# Editing a nanobody against cytidine deaminase

The target is cytidine deaminase from Actinomycetota.

Target sequence: MKRVSENEKLQILAKSTAIRLERSQGAAVRDLTGRTYVATNVSLPSLTLDALEATLAAAISSGASGIEAFSIWGEPASARALTAMNEFAPQAEQV

Starting nanobody, numbered sequentially along its chain: EVQLAESGGGLVEPGGSLRLSCAASGRTSSILLMGWGRQAPGKQRELVATISSEGDSVYVDSVKGRFTISRDNAKNTVYLQMNSLKPEDTAVYYCNAHVLIGPHEPGDSWGQGTQVTVSS

This is the structural model for those sequences.
């Protein structure tokens, strides 16, 4: 599969996920097997996750062994989210 | 589950046009993207075009300017207008829906495919 088209698809997924749920931020990640995961930000008094953090949690807890690429739509990823991405998948490409 | 029904394939001369249609049924509220892939003999399936319900579209470079994807959200139907067809476009074209399988994991659903043959 051509990487450019798959990266653009990831960008659209991040946006569509946020728009569908009327949220300020969306994220999409593609793992090393080509599986994709999406999430929006979470904003509770006792649990605040940006979209990338929520998406990483879903991928990791579903057994992903690494991330090939990720995309964020809307508000930028937090420093905490980017640190977590680097811990799990230091070679992941932001697209 | 999502079911996809394609139509519109056929034989056409170089330079000609075809319009593919695909209607989705079943659990359509879980569809994030609809689109088309194609597989030529001896090659891997490649994404051709995809479109969101918001109208954002992406094309593989080889079809940009010649193919146009559009979507009718009320009918859950996607169309691929293929113009200026070349022999290199010969392939089985598969309708694609990128659906949410679990709460956070989208996956692909594919139709049965429709043959497009471009030859003189």
């Amino acid at each position: 599969m051509k990487r450019v088209s798959e990266n653009e698809k990831l960008q659209i997924l991040a946006k569509s996920t946020a728009i569908r749920l009327e949220r300020s931020q969306g994220a999409a990640v593609r793992d090393l097997t080509g599986r994709t995961y999406v999430a929006t930000n979470v904003s509770l008094p006792s649990l605040t996750l940006d979209a990338l953090e929520a998406t990483l949690a879903a991928a990791i807890s579903s057994g992903a062994s690494g991330i090939e690429a990720f995309s964020i739509w809307g508000e930028p990823a937090s420093a905490r989210a980017l640190t977590a991405m680097n811990e799990f998948a230091p070679q992941a490409e932001q697209v | 589950e999502v079911q996809l029904a394609e139509s519109g394939g056929g034989l056409v001369e170089p330079g000609g046009s075809l319009r593919l249609s695909c209607a989705a049924s079943g659990r359509t509220s879980s569809i994030l993207l609809m689109g088309w892939g194609r597989q030529a003999p001896g090659k891997q399936r490649e994404l051709v075009a995809t479109i969101s319900s918001e109208g954002d579209s992406v094309y593989v470079d080889s079809v940009k300017g010649r193919f146009t994807i559009s979507r009718d959200n009320a009918k859950n139907t996607v169309y691929l207008q293929m113009n200026s067809l070349k022999p290199e476009d010969t392939a089985v074209y598969y309708c694609n829906a990128h659906v949410l399988i679990g709460p956070h994991e989208p996956g692909d659903s594919w139709g049965q495919g429709t043959q497009v043959t471009v030859s003189s």

Nothing here is measured in a lab: structures and outcomes alike are computer predictions.

## Contacts from CDR2 and CDR3

Q: Round 1 puts isoleucine in place of the binder's Val58, which rests on target Glu8 and Ile12, and phenylalanine in place of its His104, which hydrogen-bonds to target Val38 and touches Ala58. Should we prioritize this variant?

A: Yes, predicted binding rises, and it becomes the parent for further edits. Ile58 adds target Lys9, while Phe104 keeps a backbone bond to Val38 and adds Ala39. Extra nonpolar contact probably helps, though neither edit can be credited alone.

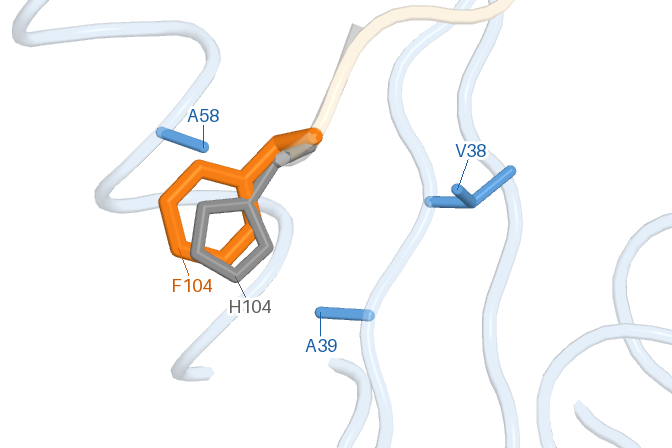
Phenylalanine in place of His104 near target Val38, Ala39 and Ala58, with the old side chain gray, the new one orange and target residues blue. In every panel, a dashed line is a polar contact in that particular model; some don't hold up in repeat predictions, and the text doesn't count them.

Q: In CDR2, Ser52 grazes target Ile12 and Ser16. Is binding lower or higher with isoleucine in its place?

A: Lower, by prediction. Ile52 presses against both and against Lys15, but binder Leu32 and Leu33 lose contact with target Leu13. The added bulk may lever CDR1 off the helix.

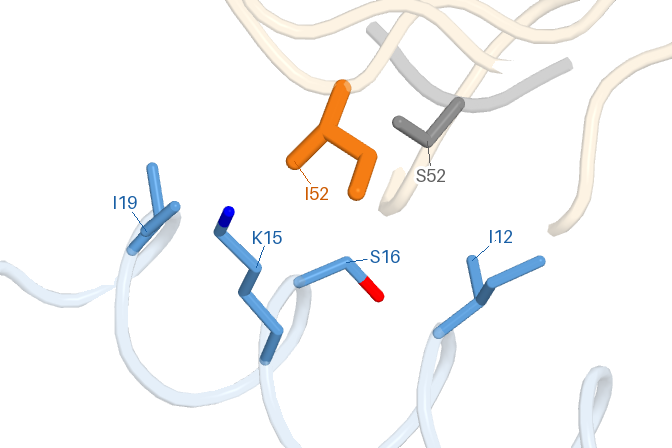
Isoleucine in place of Ser52, with target Ile12, Lys15, Ser16 and Ile19.

## CDR3 and its partners

Q: Binder Glu105 forms a salt bridge with target Arg35. What consequence does alanine in its place have?

A: Predicted binding weakens. Ala105 only brushes target Thr36, and probably offers too little reach and no charge for this stretch of strand.

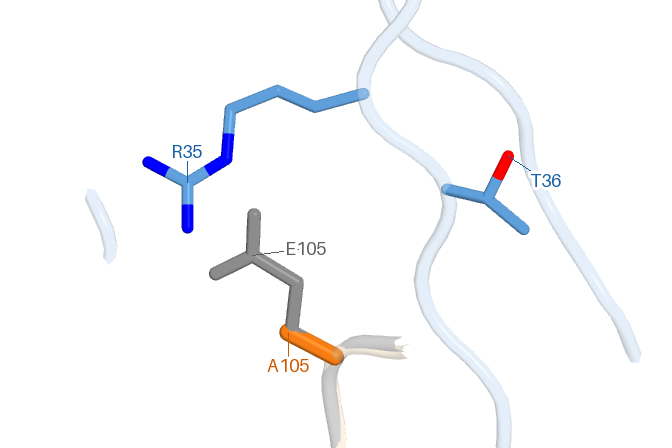
Alanine in place of Glu105, with target Arg35 and Thr36.

Q: Next come serine in place of Leu100, which skims target Arg20 and Val38, and leucine in place of Phe104, which bonds to Val38's backbone and covers Ala39 and Ala58. Is affinity gained or lost?

A: The variant loses much predicted affinity. Ser100 merely skims Arg20, and Leu104 finds no lasting contact. The loop may need a ring to seat it, although either edit could contribute.

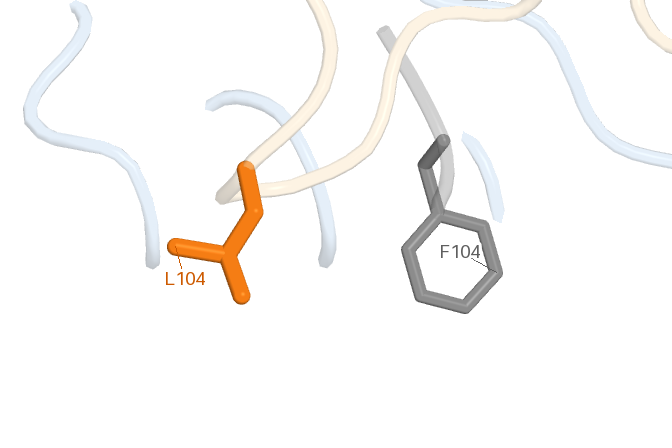
Leucine in place of Phe104, with the old binder overlaid on the new pose.

Q: Asp108 makes a salt bridge to target Lys9. Is histidine in its place likely to make the binder stickier?

A: No, it is predicted to be less sticky. His108 hardly reaches Lys9, and a mostly neutral ring is presumably a poor substitute for a negative charge.

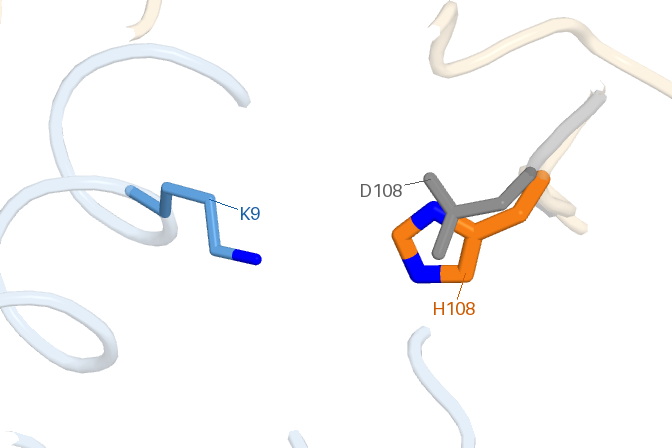
Histidine in place of Asp108, with target Lys9.

Q: Pro106 lies against target Thr36 and Val38. With valine in its place, would the binder lose grip?

A: No, its predicted grip tightens greatly, and this becomes the parent. Val106 keeps both contacts and forms a backbone-to-backbone hydrogen bond with Thr36. The likely reason is that valine has the backbone NH that proline lacks, and suits a strand shape. Binder Glu105 also trades its salt bridge for contact with target Tyr37, and Ser29 gains a backbone bond to target Arg20.

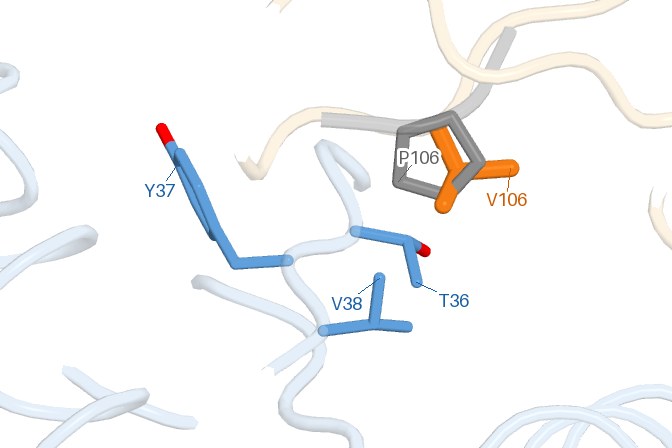
Valine in place of Pro106, with target Thr36, Tyr37 and Val38.

## CDR1 and CDR2 along the target's helix

Q: Binder Ser57 just brushes target Ile12. Should we prioritize arginine in its place?

A: There is no particular reason to, as predicted binding is about the same, and the parent stays. Arg57 makes no lasting contact, so it probably points into solvent.

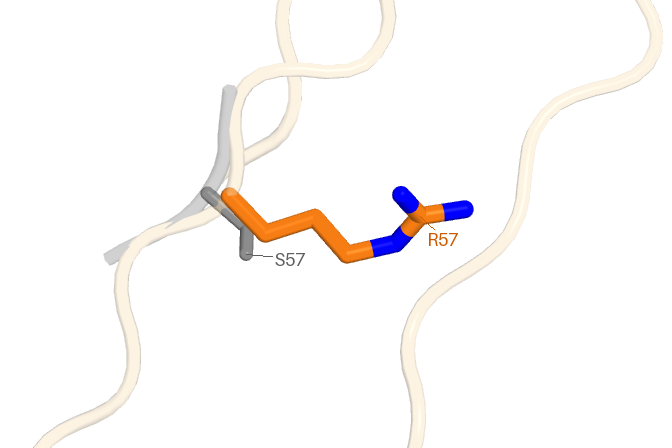
Arginine in place of Ser57.

Q: Now arginine in place of Ser57 comes with aspartate in place of Leu32, which nestles against target Leu13 and Arg20. Is binding lower or higher?

A: Far lower, by prediction. Since Arg57 alone changes little, Asp32 is the likely cause. It keeps Leu13 but leaves Arg20, and bonds to target Ser16 while binder Glu54 loses its own bond there. Burying a charge beside leucine is probably costly.

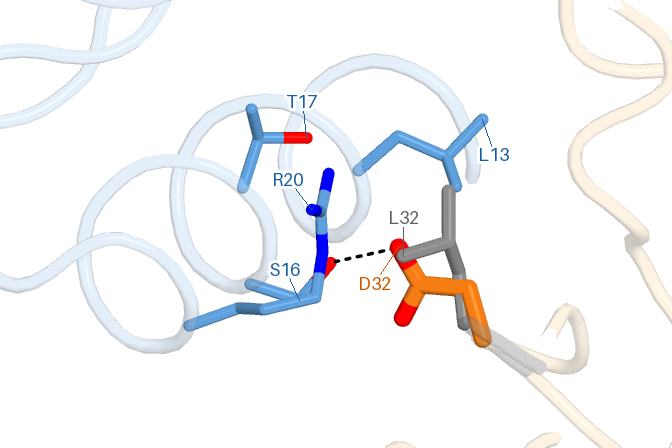
Aspartate in place of Leu32, with target Leu13, Ser16, Thr17 and Arg20.

Q: Ser29 bonds through its backbone to target Arg20, and Thr50 leans on target Lys9. What follows from aspartate in place of Ser29 and glutamine in place of Thr50?

A: Predicted binding weakens. Each new residue only grazes its former partner, and Asp29 forms no salt bridge with Arg20. Smaller side chains may fit better, but the two effects cannot be separated.

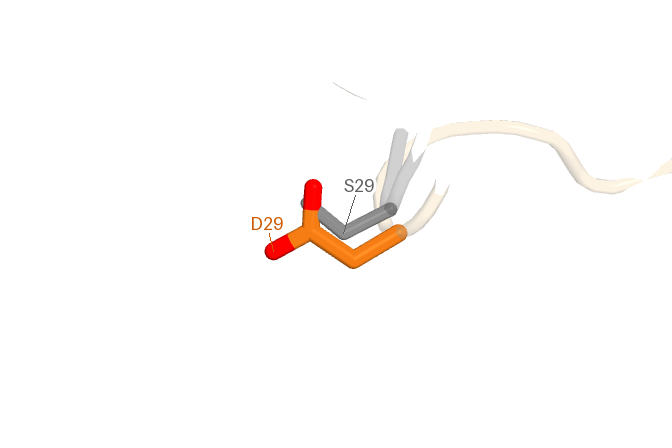
Aspartate in place of Ser29.

## Packing across the three loops

Q: Phe104 pairs with the backbone of target Val38 and covers Ala39 and Ala58. Does tryptophan in its place gain or lose affinity?

A: It loses predicted affinity. Trp104 keeps all these contacts, so they do not explain the drop. Binder Ser29's distant bond to target Arg20 goes, but that also happens with Arg57 alone, at no evident cost.

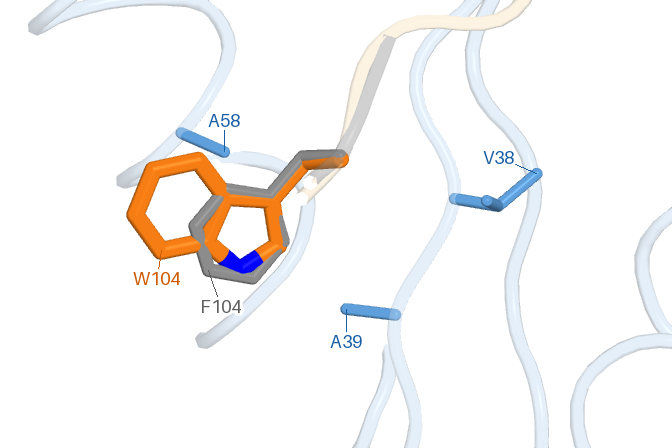
Tryptophan in place of Phe104, with target Val38, Ala39 and Ala58.

Q: Take tyrosine in place of Leu32, which meets target Leu13 and Arg20, and asparagine in place of Ile58, which spans target Glu8, Lys9 and Ile12. Is the binder likely to be stickier?

A: No, it is predicted to be far less sticky. Tyr32 adds target Thr17, but Asn58 scarcely touches Ile12, and binder Asp56 stops packing against Ile12 and Lys15. A polar residue at 58 may loosen CDR2, though the tyrosine could also be responsible.

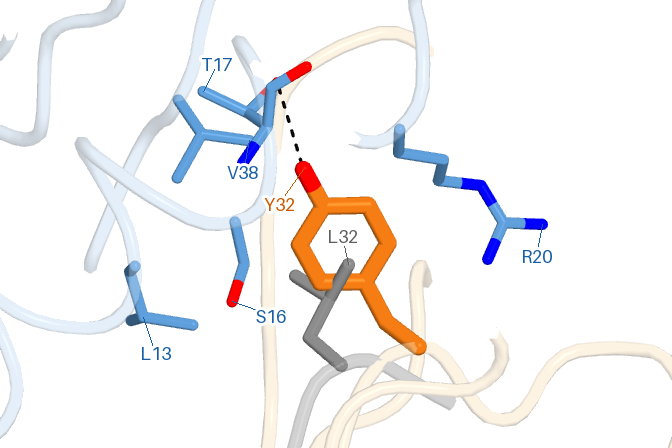
Tyrosine in place of Leu32, with target Leu13, Ser16, Thr17, Arg20 and Val38.

Q: Leu33 sits among target Lys9, Ile12 and Leu13. With phenylalanine in its place, would the binder lose grip?

A: Yes, its predicted grip loosens sharply. Phe33 touches the same residues, but binder Ile58 loses Lys9 and Asp56 loses Ile12. The ring probably overfills the space and displaces its neighbors.

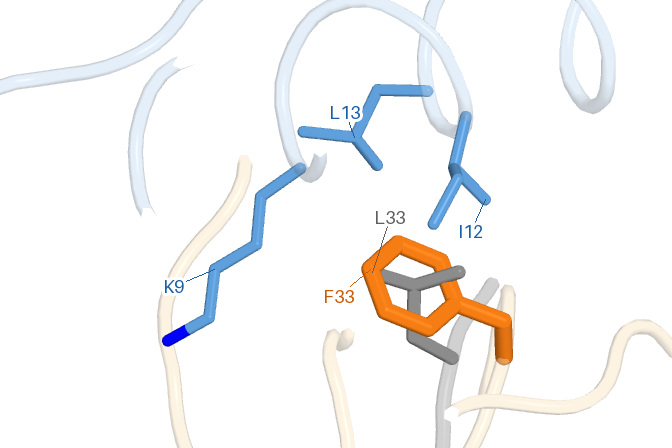
Phenylalanine in place of Leu33, with target Lys9, Ile12 and Leu13.

Q: Val106 bonds to the backbone of target Thr36 and contacts both Thr36 and Val38. Should we prioritize asparagine in its place?

A: No, predicted binding falls steeply. Asn106 keeps the backbone bond and adds another hydrogen bond to Thr36, yet loses Val38. This position seems to need nonpolar packing as well as backbone pairing.

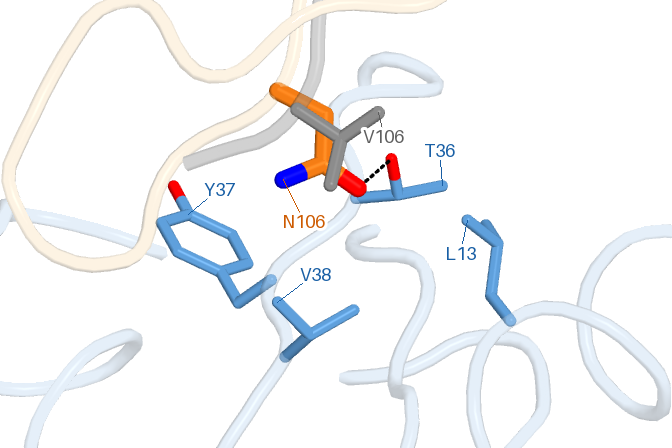
Asparagine in place of Val106, with target Leu13, Thr36, Tyr37 and Val38.

Q: Ser57 skims target Ile12, while Ile58 covers Glu8, Lys9 and Ile12. Is binding lower or higher with lysine in place of Ser57 and asparagine in place of Ile58?

A: Much lower, by prediction, and the binder shifts on the target. Lys57 finds no steady partner, Asn58 keeps only Ile12, and binder Asp56 again loses its packing. Because arginine is tolerated at 57, suspicion falls on Asn58, though it is never tried alone.

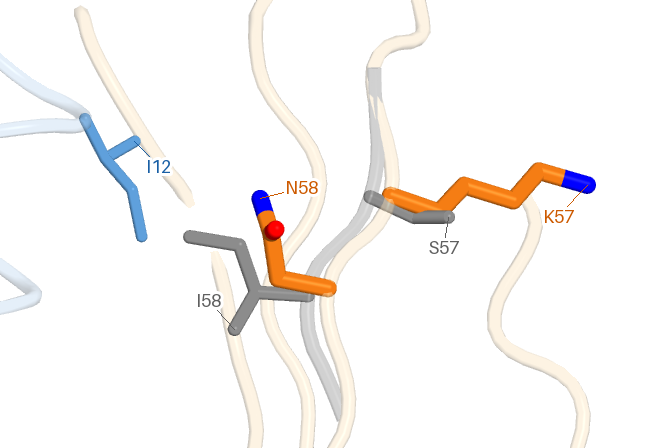
Lysine in place of Ser57 and asparagine in place of Ile58 near target Ile12, with the old binder overlaid on the new pose.

Q: Thr50 touches target Lys9, and Phe104 holds target Val38, Ala39 and Ala58. What consequence do arginine in place of Thr50 and tyrosine in place of Phe104 have?

A: Predicted binding becomes far weaker. Tyr104 preserves the old contacts. Arg50 forms a salt bridge with target Glu6 but brings positive charge close to Lys9, which binder Leu33 and Ile58 no longer touch. Repulsion and crowding are plausible causes, without ruling out a cost from the tyrosine.

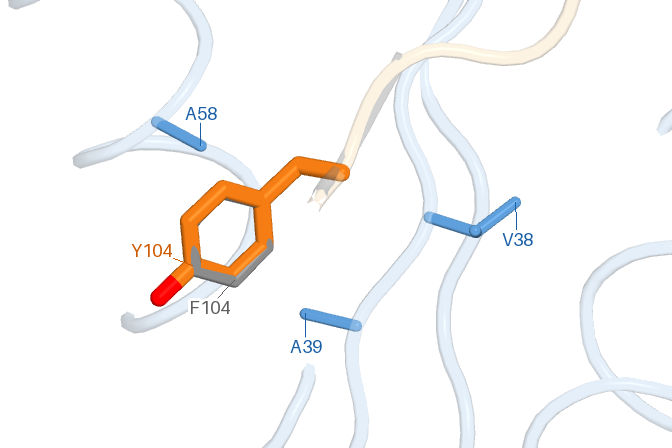
Tyrosine in place of Phe104, with target Val38, Ala39 and Ala58.

Q: Ile58 lies across target Glu8, Lys9 and Ile12. Does phenylalanine in its place gain or lose affinity?

A: It loses predicted affinity. Phe58 keeps Glu8 and reaches Ser5, but gives up Lys9 and Ile12. The ring apparently cannot settle where the branched chain fits.

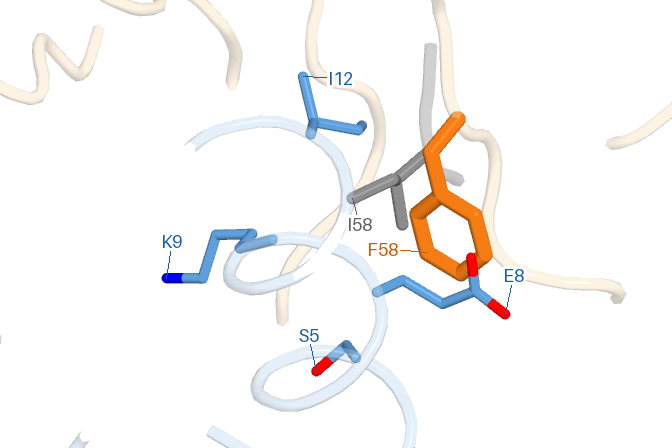
Phenylalanine in place of Ile58, with target Ser5, Glu8, Lys9 and Ile12.

## The whole interface

The best design is the parent from round 6, carrying Ile58, Phe104 and Val106. It is predicted to bind far better than the starting nanobody, with a confidently modelled interface.

Its sequence: EVQLAESGGGLVEPGGSLRLSCAASGRTSSILLMGWGRQAPGKQRELVATISSEGDSIYVDSVKGRFTISRDNAKNTVYLQMNSLKPEDTAVYYCNAHVLIGPFEVGDSWGQGTQVTVSS

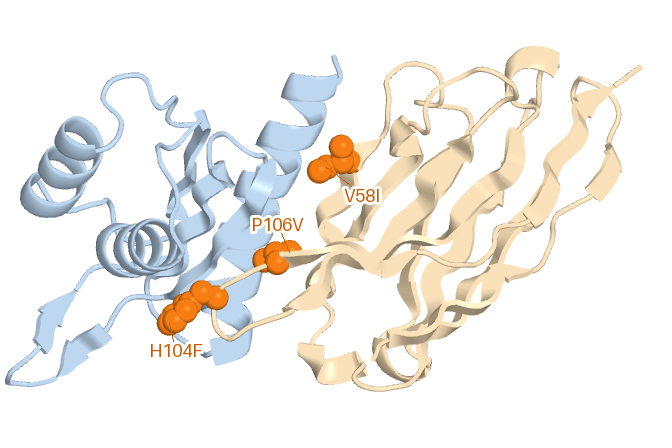
The final complex, with the target pale blue, the binder pale orange and side chains that differ from the start as orange spheres.

Against the target's helix, the predictions favor medium-sized aliphatic side chains at binder positions 32, 33 and 58, covering Lys9, Ile12 and Leu13, with small residues at 50 and 52. Binder Glu54 and Asp56 supply polar contacts to target Ser16 and Lys15, while position 57 tolerates arginine.

Along the target's strand, they favor backbone pairing with Thr36 and Val38, supported by valine at binder position 106 and phenylalanine at 104. Glu105 and Asp108 outperform the replacements tried, although neither keeps its salt bridge in the best design.

The predictions disfavor extra bulk at binder positions 33, 52, 58 and 104, polar side chains at 106 and probably at 32 and 58, and probably positive charge beside target Lys9. On this surface, an added hydrogen bond does not appear to make up for lost nonpolar packing.